Student: A methionine lies among the strands of this site on holo-[acyl-carrier-protein] synthase. How does the 74-residue minibinder meet it?

The target is: MIRIFQGIDLVNVDKLQRVIARHSAFVEDIYTPRERKYCMAHSSPHRHLAGRFAVKEACLKALGQGISSSGIGRVLTDIEVLSKPHGPPELILHGWAAALGKRKHIVQRTVSISHSGDYAVAMVVLVGMDPFHVSSEGF

The starting binder is: SITFYLSNIFEIKEKNEIFIVASYKSPEGVEYLYAILDIEKEELVSLSLEKPPDLSKEIVEKLEKEAKENMEKN

Here is the predicted structure of the unmutated complex.
């Protein structure tokens, strides 16, 4: 059975920049080394950090976890965004997020980011496929 | 697999919302998904396959074109 999980999130770039300025460990707690290297290579790194933060939050929503999860900083490095020379960015799940994706039988992951002015928006779509069973959960 | 390509963000200042369009390729051709998000709450207001009725045709078509162009570049 095919299941679709989706999430969309909006991040205010200036608001995120203020959080980062007040919390010296925020970037290391939220972003992987590869994400930090990519974002910091740009002339406007906070726009790209905001885009990746939006992806992480959208991915949590798609996984049904919401922002209220304990230890959110440690969880968010488990959701990694890699830019490619061509095409949309790649979403990679590690640790807890990978285990949850496996339990949901996720076979495809897509991520899209738009940055504009004051905001970043991310859309995450996860496709699950149950290889052995058909769900009868009410239609 | 389905890949979505986003338009630029359009701000609906009077509602404190943003509007964004996602394009994707289906067996029937290029199709669109329409999202409205609340700026203050940073939450999804609506996600629909139908064009929002309270936005002008020019704005919707502009964002559809932007999303489609981003799909065609990738």
């Amino acid at each position: 059975m095919i299941r679709i999980f989706q999430g969309i999130d909006l991040v205010n770039v200036d608001k995120l920049q203020r959080v980062i300025a007040r919390h010296s460990a925020f970037v290391e707690d939220i972003y992987t080394p590869r994400e930090r290297k990519y974002c910091m290579a740009h002339s406007s790194p906070h726009r790209h950090l905001a885009g990746r933060f939006a992806v992480k939050e959208a991915c949590l929503k798609a996984l049904g976890q919401g922002i209220s999860s304990s230890g959110i900083g440690r969880v968010l490095t488990d959701i990694e965004v890699l830019s490619k020379p061509h095409g949309p960015p790649e979403l990679i799940l590690h640790g807890w997020a990978a285990a949850l994706g496996k339990r949901k039988h996720i076979v495809q992951r897509t991520v899209s980011i738009s940055h504009s002015g004051d905001y970043a928006v991310a859309m995450v779509v996860l496709v699950g496929m149950d290889p052995f069973h058909v769900s009868s959960e009410g239609f | 697999s389905i890949t979505f390509y986003l338009s630029n963000i359009f701000e609906i200042k009077e509602k404190n919302e943003i509007f964004i369009v996602a394009s994707y390729k289906s067996p029937e051709g290029v199709e669109y998904l329409y999202a409205i998000l609340d700026i203050e709450k940073e939450e999804l207001v609506s996600l629909s396959l139908e064009k929002p009725p309270d936005l002008s045709k020019e704005i919707v078509e502009k964002l559809e074109k932007e999303a489609k162009e981003n799909m065609e570049k990738n």

Tutor: That is target M123, which binder F4 covers along with target V125. The binder's first strand and the following loop run beside target S112 to S114, making backbone hydrogen bonds. Further along, binder I18, L37 and I39 gather around target L10, and binder E42 forms a salt bridge with target K15. All the structures and binding effects we discuss are computed predictions, not laboratory measurements.

Student: Is it correct to say that the mutant with I2→L, L6→V, S7→P and I39→M outperforms the start?

Tutor: No, it is predicted to underperform. Originally, binder I2 grazes the target, L6 lies against target S112 to S114, S7 makes a backbone hydrogen bond to S114, and I39 touches target L10 and Y119. The mutant has no reliable placement. Proline lacks an amide hydrogen and could disturb the backbone pairing, but no single replacement can be blamed.

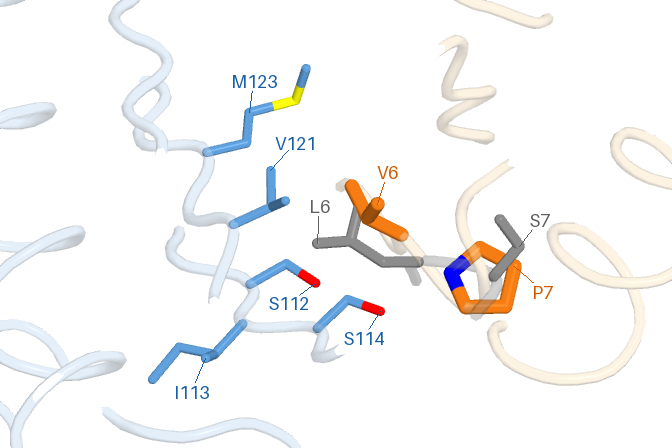
Binder L6→V and S7→P near target S112, I113 and S114, with old side chains gray, new ones orange and target residues blue. In every panel, a dashed line is a polar contact in that particular model; the text follows the consensus of the predictions, so the two can differ.

Student: Where does I2→L alone land relative to the start?

Tutor: Above it in predicted binding, so it becomes our baseline. In this loop, isoleucine only brushes target Q108 and T110, whereas leucine makes a backbone hydrogen bond to Q108. Binder E42 also gains a bond to target N12's backbone, though binder T3 and L47 lose packing. Moving the side chain's branch outward may help the backbone settle.

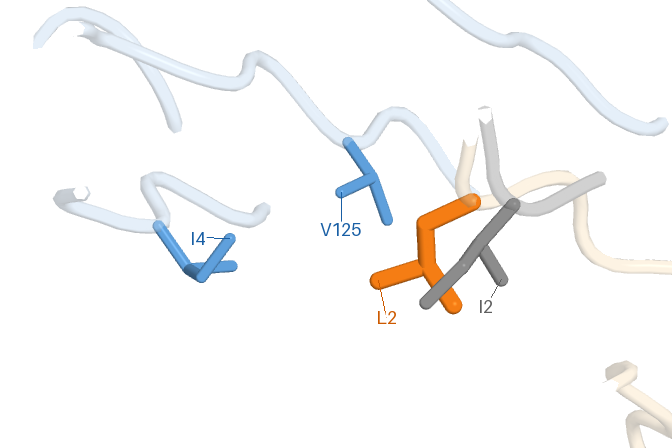
Binder I2→L beside target I4 and V125.

Student: Weaker or stronger: the binder with I9→Q?

Tutor: Weaker, by prediction, so I9 stays. This loop residue nestles against target H115, S116, Y119 and V121, and with glutamine the binding arrangement becomes uncertain. A polar amide probably suits the tyrosine ring and valine poorly.

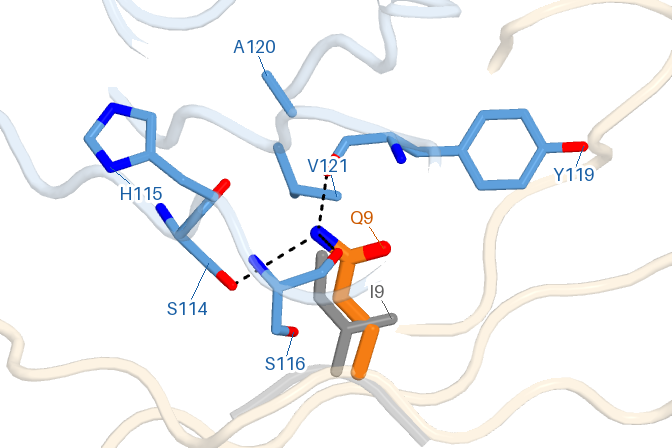
Binder I9→Q among target H115, S116, Y119 and V121.

Student: What would you anticipate for binding with T3→R?

Tutor: A large predicted improvement, and it joins the baseline. Threonine, on the first strand, hardly reaches target P88 and T110. Arginine rests against both and hydrogen-bonds to target V111's backbone, which suggests that its reach helps. Elsewhere, binder I18 picks up target Y119, while binder N74 loses its bond to target G87.

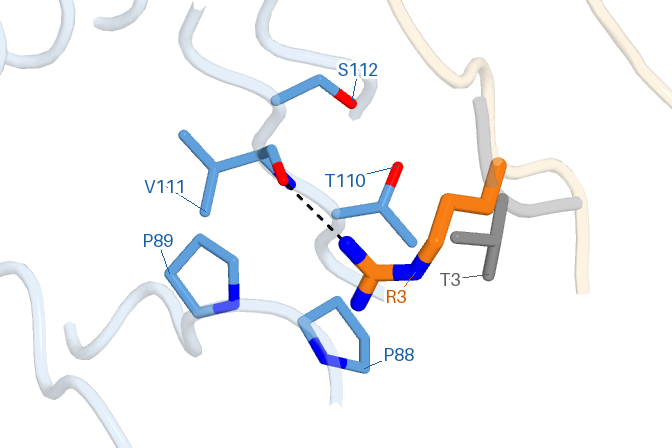
Binder T3→R beside target P88, T110 and V111.

Student: Does combining F4→N, L6→A, E42→D and L44→Q outperform the baseline?

Tutor: No, it is predicted to do far worse and is dropped. In the baseline, binder F4 covers target M123 and V125, L6 lies along target S112 to S114, E42 bonds to target N12, and L44 touches target I8. The mutant cannot be placed with confidence. Stripping away hydrophobic surface is a plausible cause, though the replacements cannot be separated.

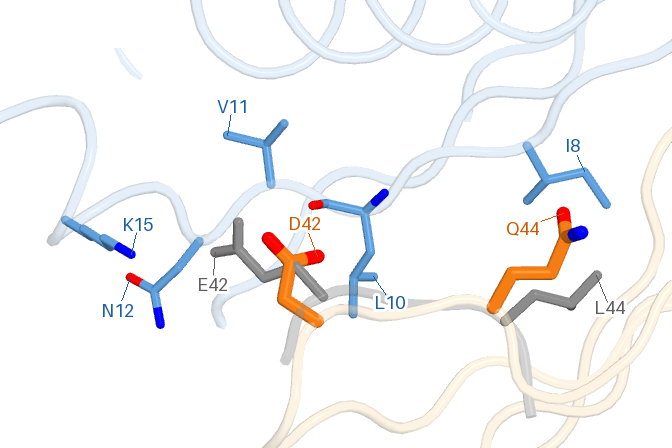
Binder E42→D and L44→Q near target I8, N12 and K15.

Student: Where does F4→L land on its own?

Tutor: Far below the baseline in modelled binding, so this mutant is set aside. Leucine keeps the backbone bond to target S112 and the contact with V125, but loses M123, which binder A22 now touches. In this setting, the smaller side chain seems to cover the patch less well.

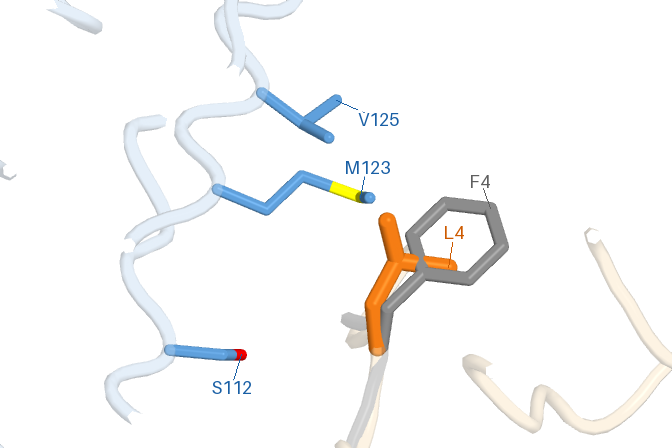
Binder F4→L beside target S112, M123 and V125.

Student: Is the binder weaker or stronger with N74→E?

Tutor: Predicted to be weaker, so N74 remains. This terminal asparagine skims target G87 and P88, while glutamate settles against P88. The added contact does not explain the decline.

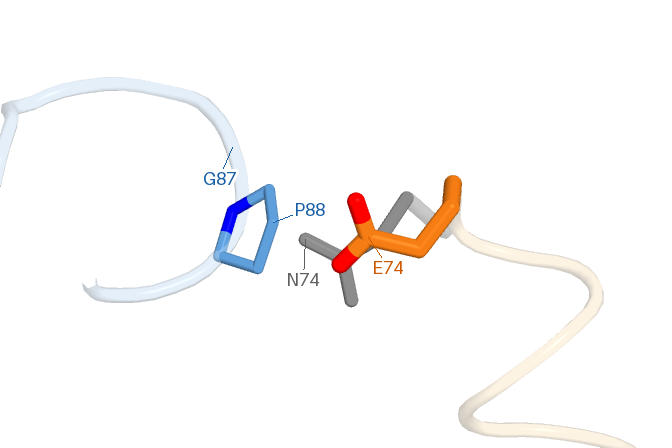
Binder N74→E near target G87 and P88.

Student: What would you expect from F4→Y, L6→K, L47→R and N74→F together?

Tutor: A steep computed decline, leaving the baseline unchanged. Binder L47 and N74 have only glancing contacts beforehand, while F4 and L6 sit firmly on the target's strands. No dependable complex emerges afterward. Burying a lysine at position 6 could be costly, but that replacement is not isolated.

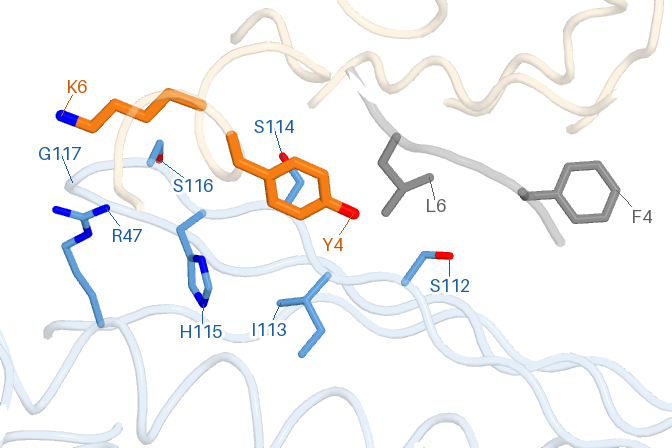
Binder F4→Y and L6→K, laid onto the earlier design's pose, near target S112 to G117.

Student: Is it correct that L2→Q outperforms the baseline?

Tutor: No, its predicted binding is far poorer, and L2 stays. Leucine at this stage makes a backbone bond to target T110 and leans on V125. Glutamine makes its backbone bond to target Q108 instead and loses V125, so it may be too polar and flexible for this spot.

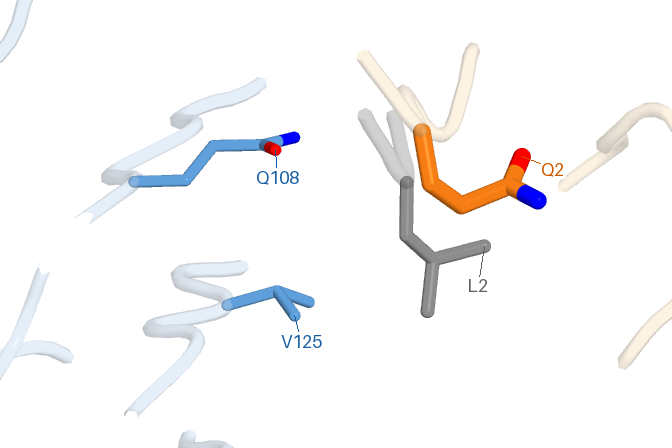
Binder L2→Q beside target Q108 and V125.

Student: Where does the mutant with F4→L, N8→K, L49→K and M71→F land?

Tutor: Above the baseline in the predictions, and all four replacements carry forward. Binder L4 covers target M123 and V125 as phenylalanine does, but its backbone bond moves from target S112 to T110. Binder L6 takes up the S112 bond and gains target V121. Binder L2 reaches target V127 while losing its T110 bond, and binder R3 and I18 shed some packing.

Student: How does that square with F4→L alone?

Tutor: Its effect apparently depends on its companions, though their contacts don't show how. Binder position 8 only grazes target S114 either way, and neither loop position 49 nor helix position 71 touches the target steadily. They may alter how the binder presents its first strand, but the credit belongs to the set.

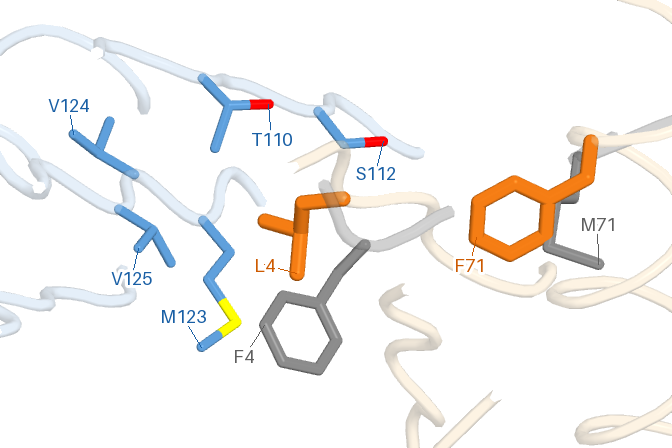
Binder F4→L and M71→F, with target T110, S112, M123 and V125.

Student: Weaker or stronger: the binder with E42→L?

Tutor: Much weaker, as modelled, so E42 is kept. From the fifth strand, glutamate bonds to target N12's backbone and pairs with K15. Leucine touches target L10 but can make neither polar interaction. Binder L2, L4 and L6 also lose contacts, hinting that the glutamate helps position the whole binder.

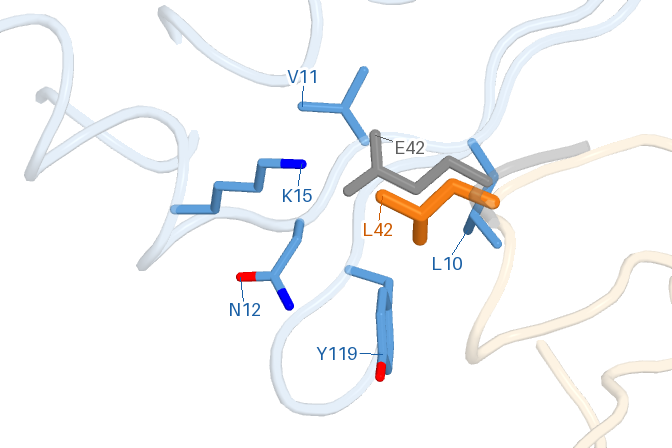
Binder E42→L near target L10, N12 and K15.

Student: What outcome would you anticipate for R3→M?

Tutor: Essentially no change in predicted binding, and R3 stays. In this baseline, arginine only brushes target P88 and T110, and methionine has no lasting contact. Binder L4 gains packing against T110 as L2 loses target V127. Despite its earlier benefit, arginine seems replaceable here by another long side chain.

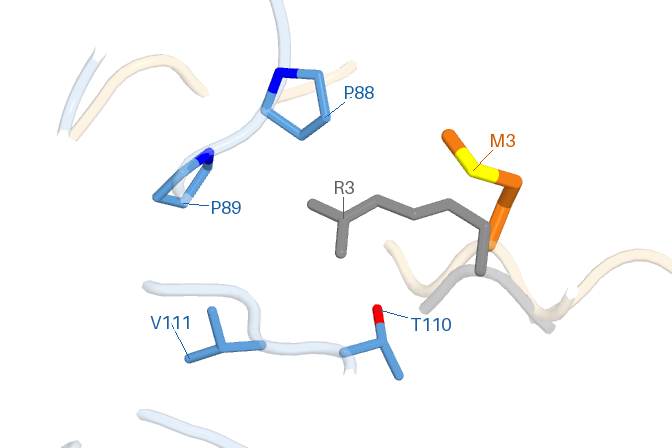
Binder R3→M beside target P88, T110 and V111.

Student: Would it be correct to say that E42→R outperforms the baseline?

Tutor: No, it is predicted to underperform and is not kept. Arginine trades glutamate's links to target N12 and K15 for a salt bridge with D9 and hydrogen bonds involving L10 and K61. Binder I9 and I39 gain contacts, but L2, L4 and L6 lose some. The new partners may draw the binder away from its better fit.

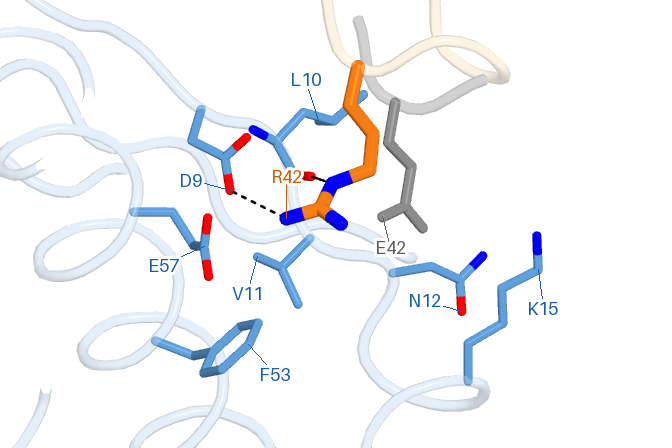
Binder E42→R near target D9, L10, N12 and K15.

Student: Where does L4→T land relative to the baseline?

Tutor: Below it in computed binding, so L4 remains. Threonine hydrogen-bonds to target S112 but gives up leucine's backbone bond to T110 and its cover of M123 and V125. Binder L6 loses its own S112 bond, and binder E42 its bond to target N12. The polar contacts apparently cannot make up for these losses.

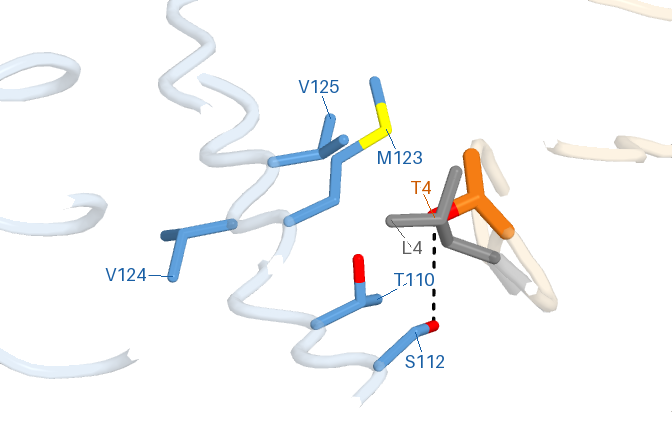
Binder L4→T among target T110, S112, M123 and V125.

Student: Weaker or stronger with L2→H?

Tutor: Neither, by prediction, and the baseline keeps L2. Leucine makes a backbone bond to target Q108 and touches T110, V125 and V127, while histidine simply rests against Q108. Binder L4 loses its T110 bond but gains packing on target T110, V111 and V124, which may compensate. So polarity alone cannot explain glutamine's result in the earlier baseline.

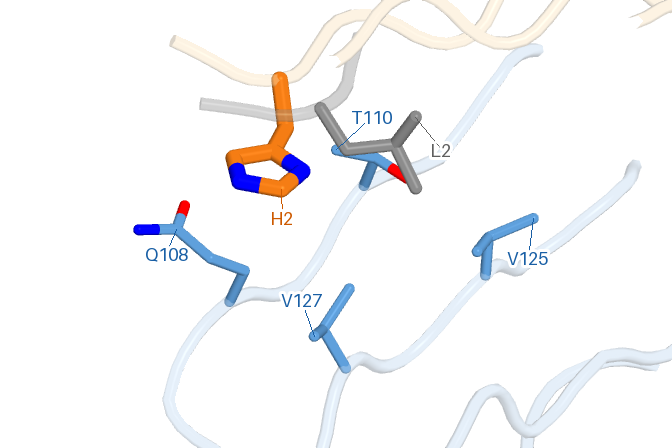
Binder L2→H beside target Q108, T110, V125 and V127.

Student: What would you anticipate from L6→Y?

Tutor: A large drop in predicted binding, so L6 stays. Leucine makes a backbone bond to target S112 and fits among S112 to S114 and V121 to M123. With tyrosine, there is no trustworthy placement. Its long ring and hydroxyl probably cannot fit this snug space.

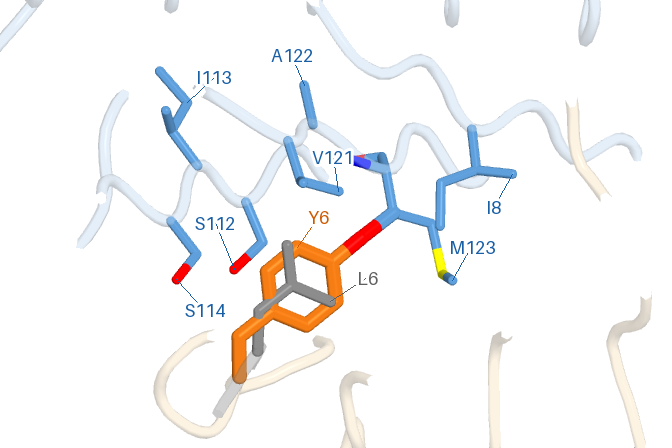
Binder L6→Y among target S112, S114, V121 and M123.

Student: Does E42→K outperform the baseline?

Tutor: No, it is predicted to bind far more weakly and is discarded. Lysine loses glutamate's links to target N12 and K15, making only a backbone bond to target K61. Binder I39 gains target L10, but binder L6 and I9 lose packing. A positive charge near target K15 is plausibly unfavorable, as the arginine result also suggests.

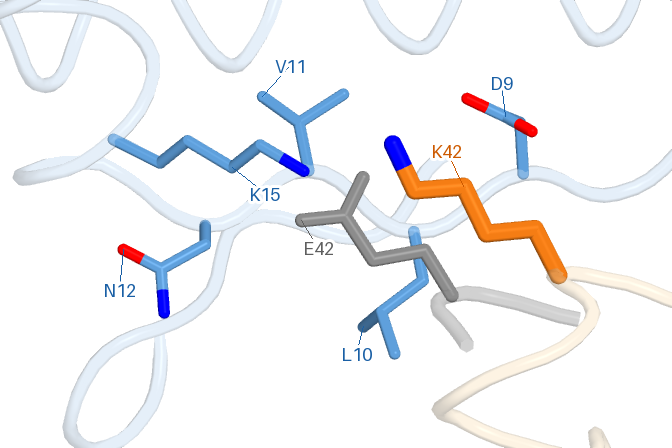
Binder E42→K near target D9, N12 and K15.

Student: Which design is best overall?

Tutor: The one carrying I2→L, T3→R, F4→L, N8→K, L49→K and M71→F. It is predicted to bind far better than the start, with a confidently modelled interface.

Its sequence is: SLRLYLSKIFEIKEKNEIFIVASYKSPEGVEYLYAILDIEKEELVSLSKEKPPDLSKEIVEKLEKEAKENFEKN

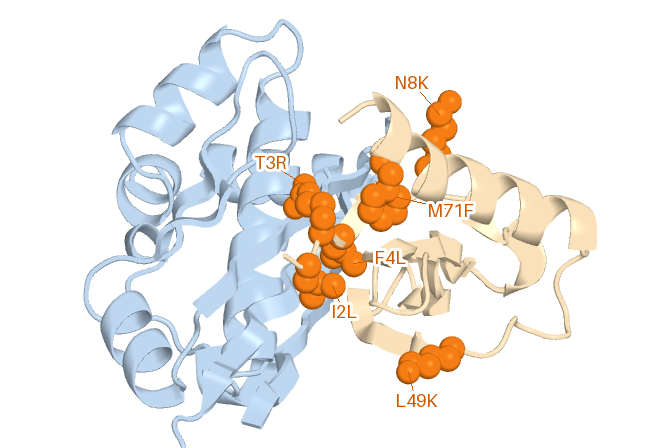
The whole final complex, with the target pale blue, the binder pale orange and side chains that differ from the start as orange spheres.

Student: What does this target want from a binder?

Tutor: The predictions favor an extended segment whose backbone pairs with the target, binder positions 2, 4, 6 and 7 bonding to target Q108, T110, S112 and S114. Along it, they favor hydrophobic side chains: leucine at 6, isoleucine at 9 against target Y119 and V121, and a residue at 4 that covers target M123 and V125. That can be phenylalanine, or leucine when its companion replacements are present. Position 2 suits leucine and tolerates histidine, while position 3 suits a long side chain such as arginine or methionine.

Beyond that segment, binder I18, L37 and L44 cover target I8 and L10, and glutamate is favored at 42, facing target N12 and K15. The predictions discourage glutamine at 2 or 9, threonine at 4, tyrosine at 6, glutamate at 74, and leucine or a positive charge at 42, even when the replacement makes new contacts of its own.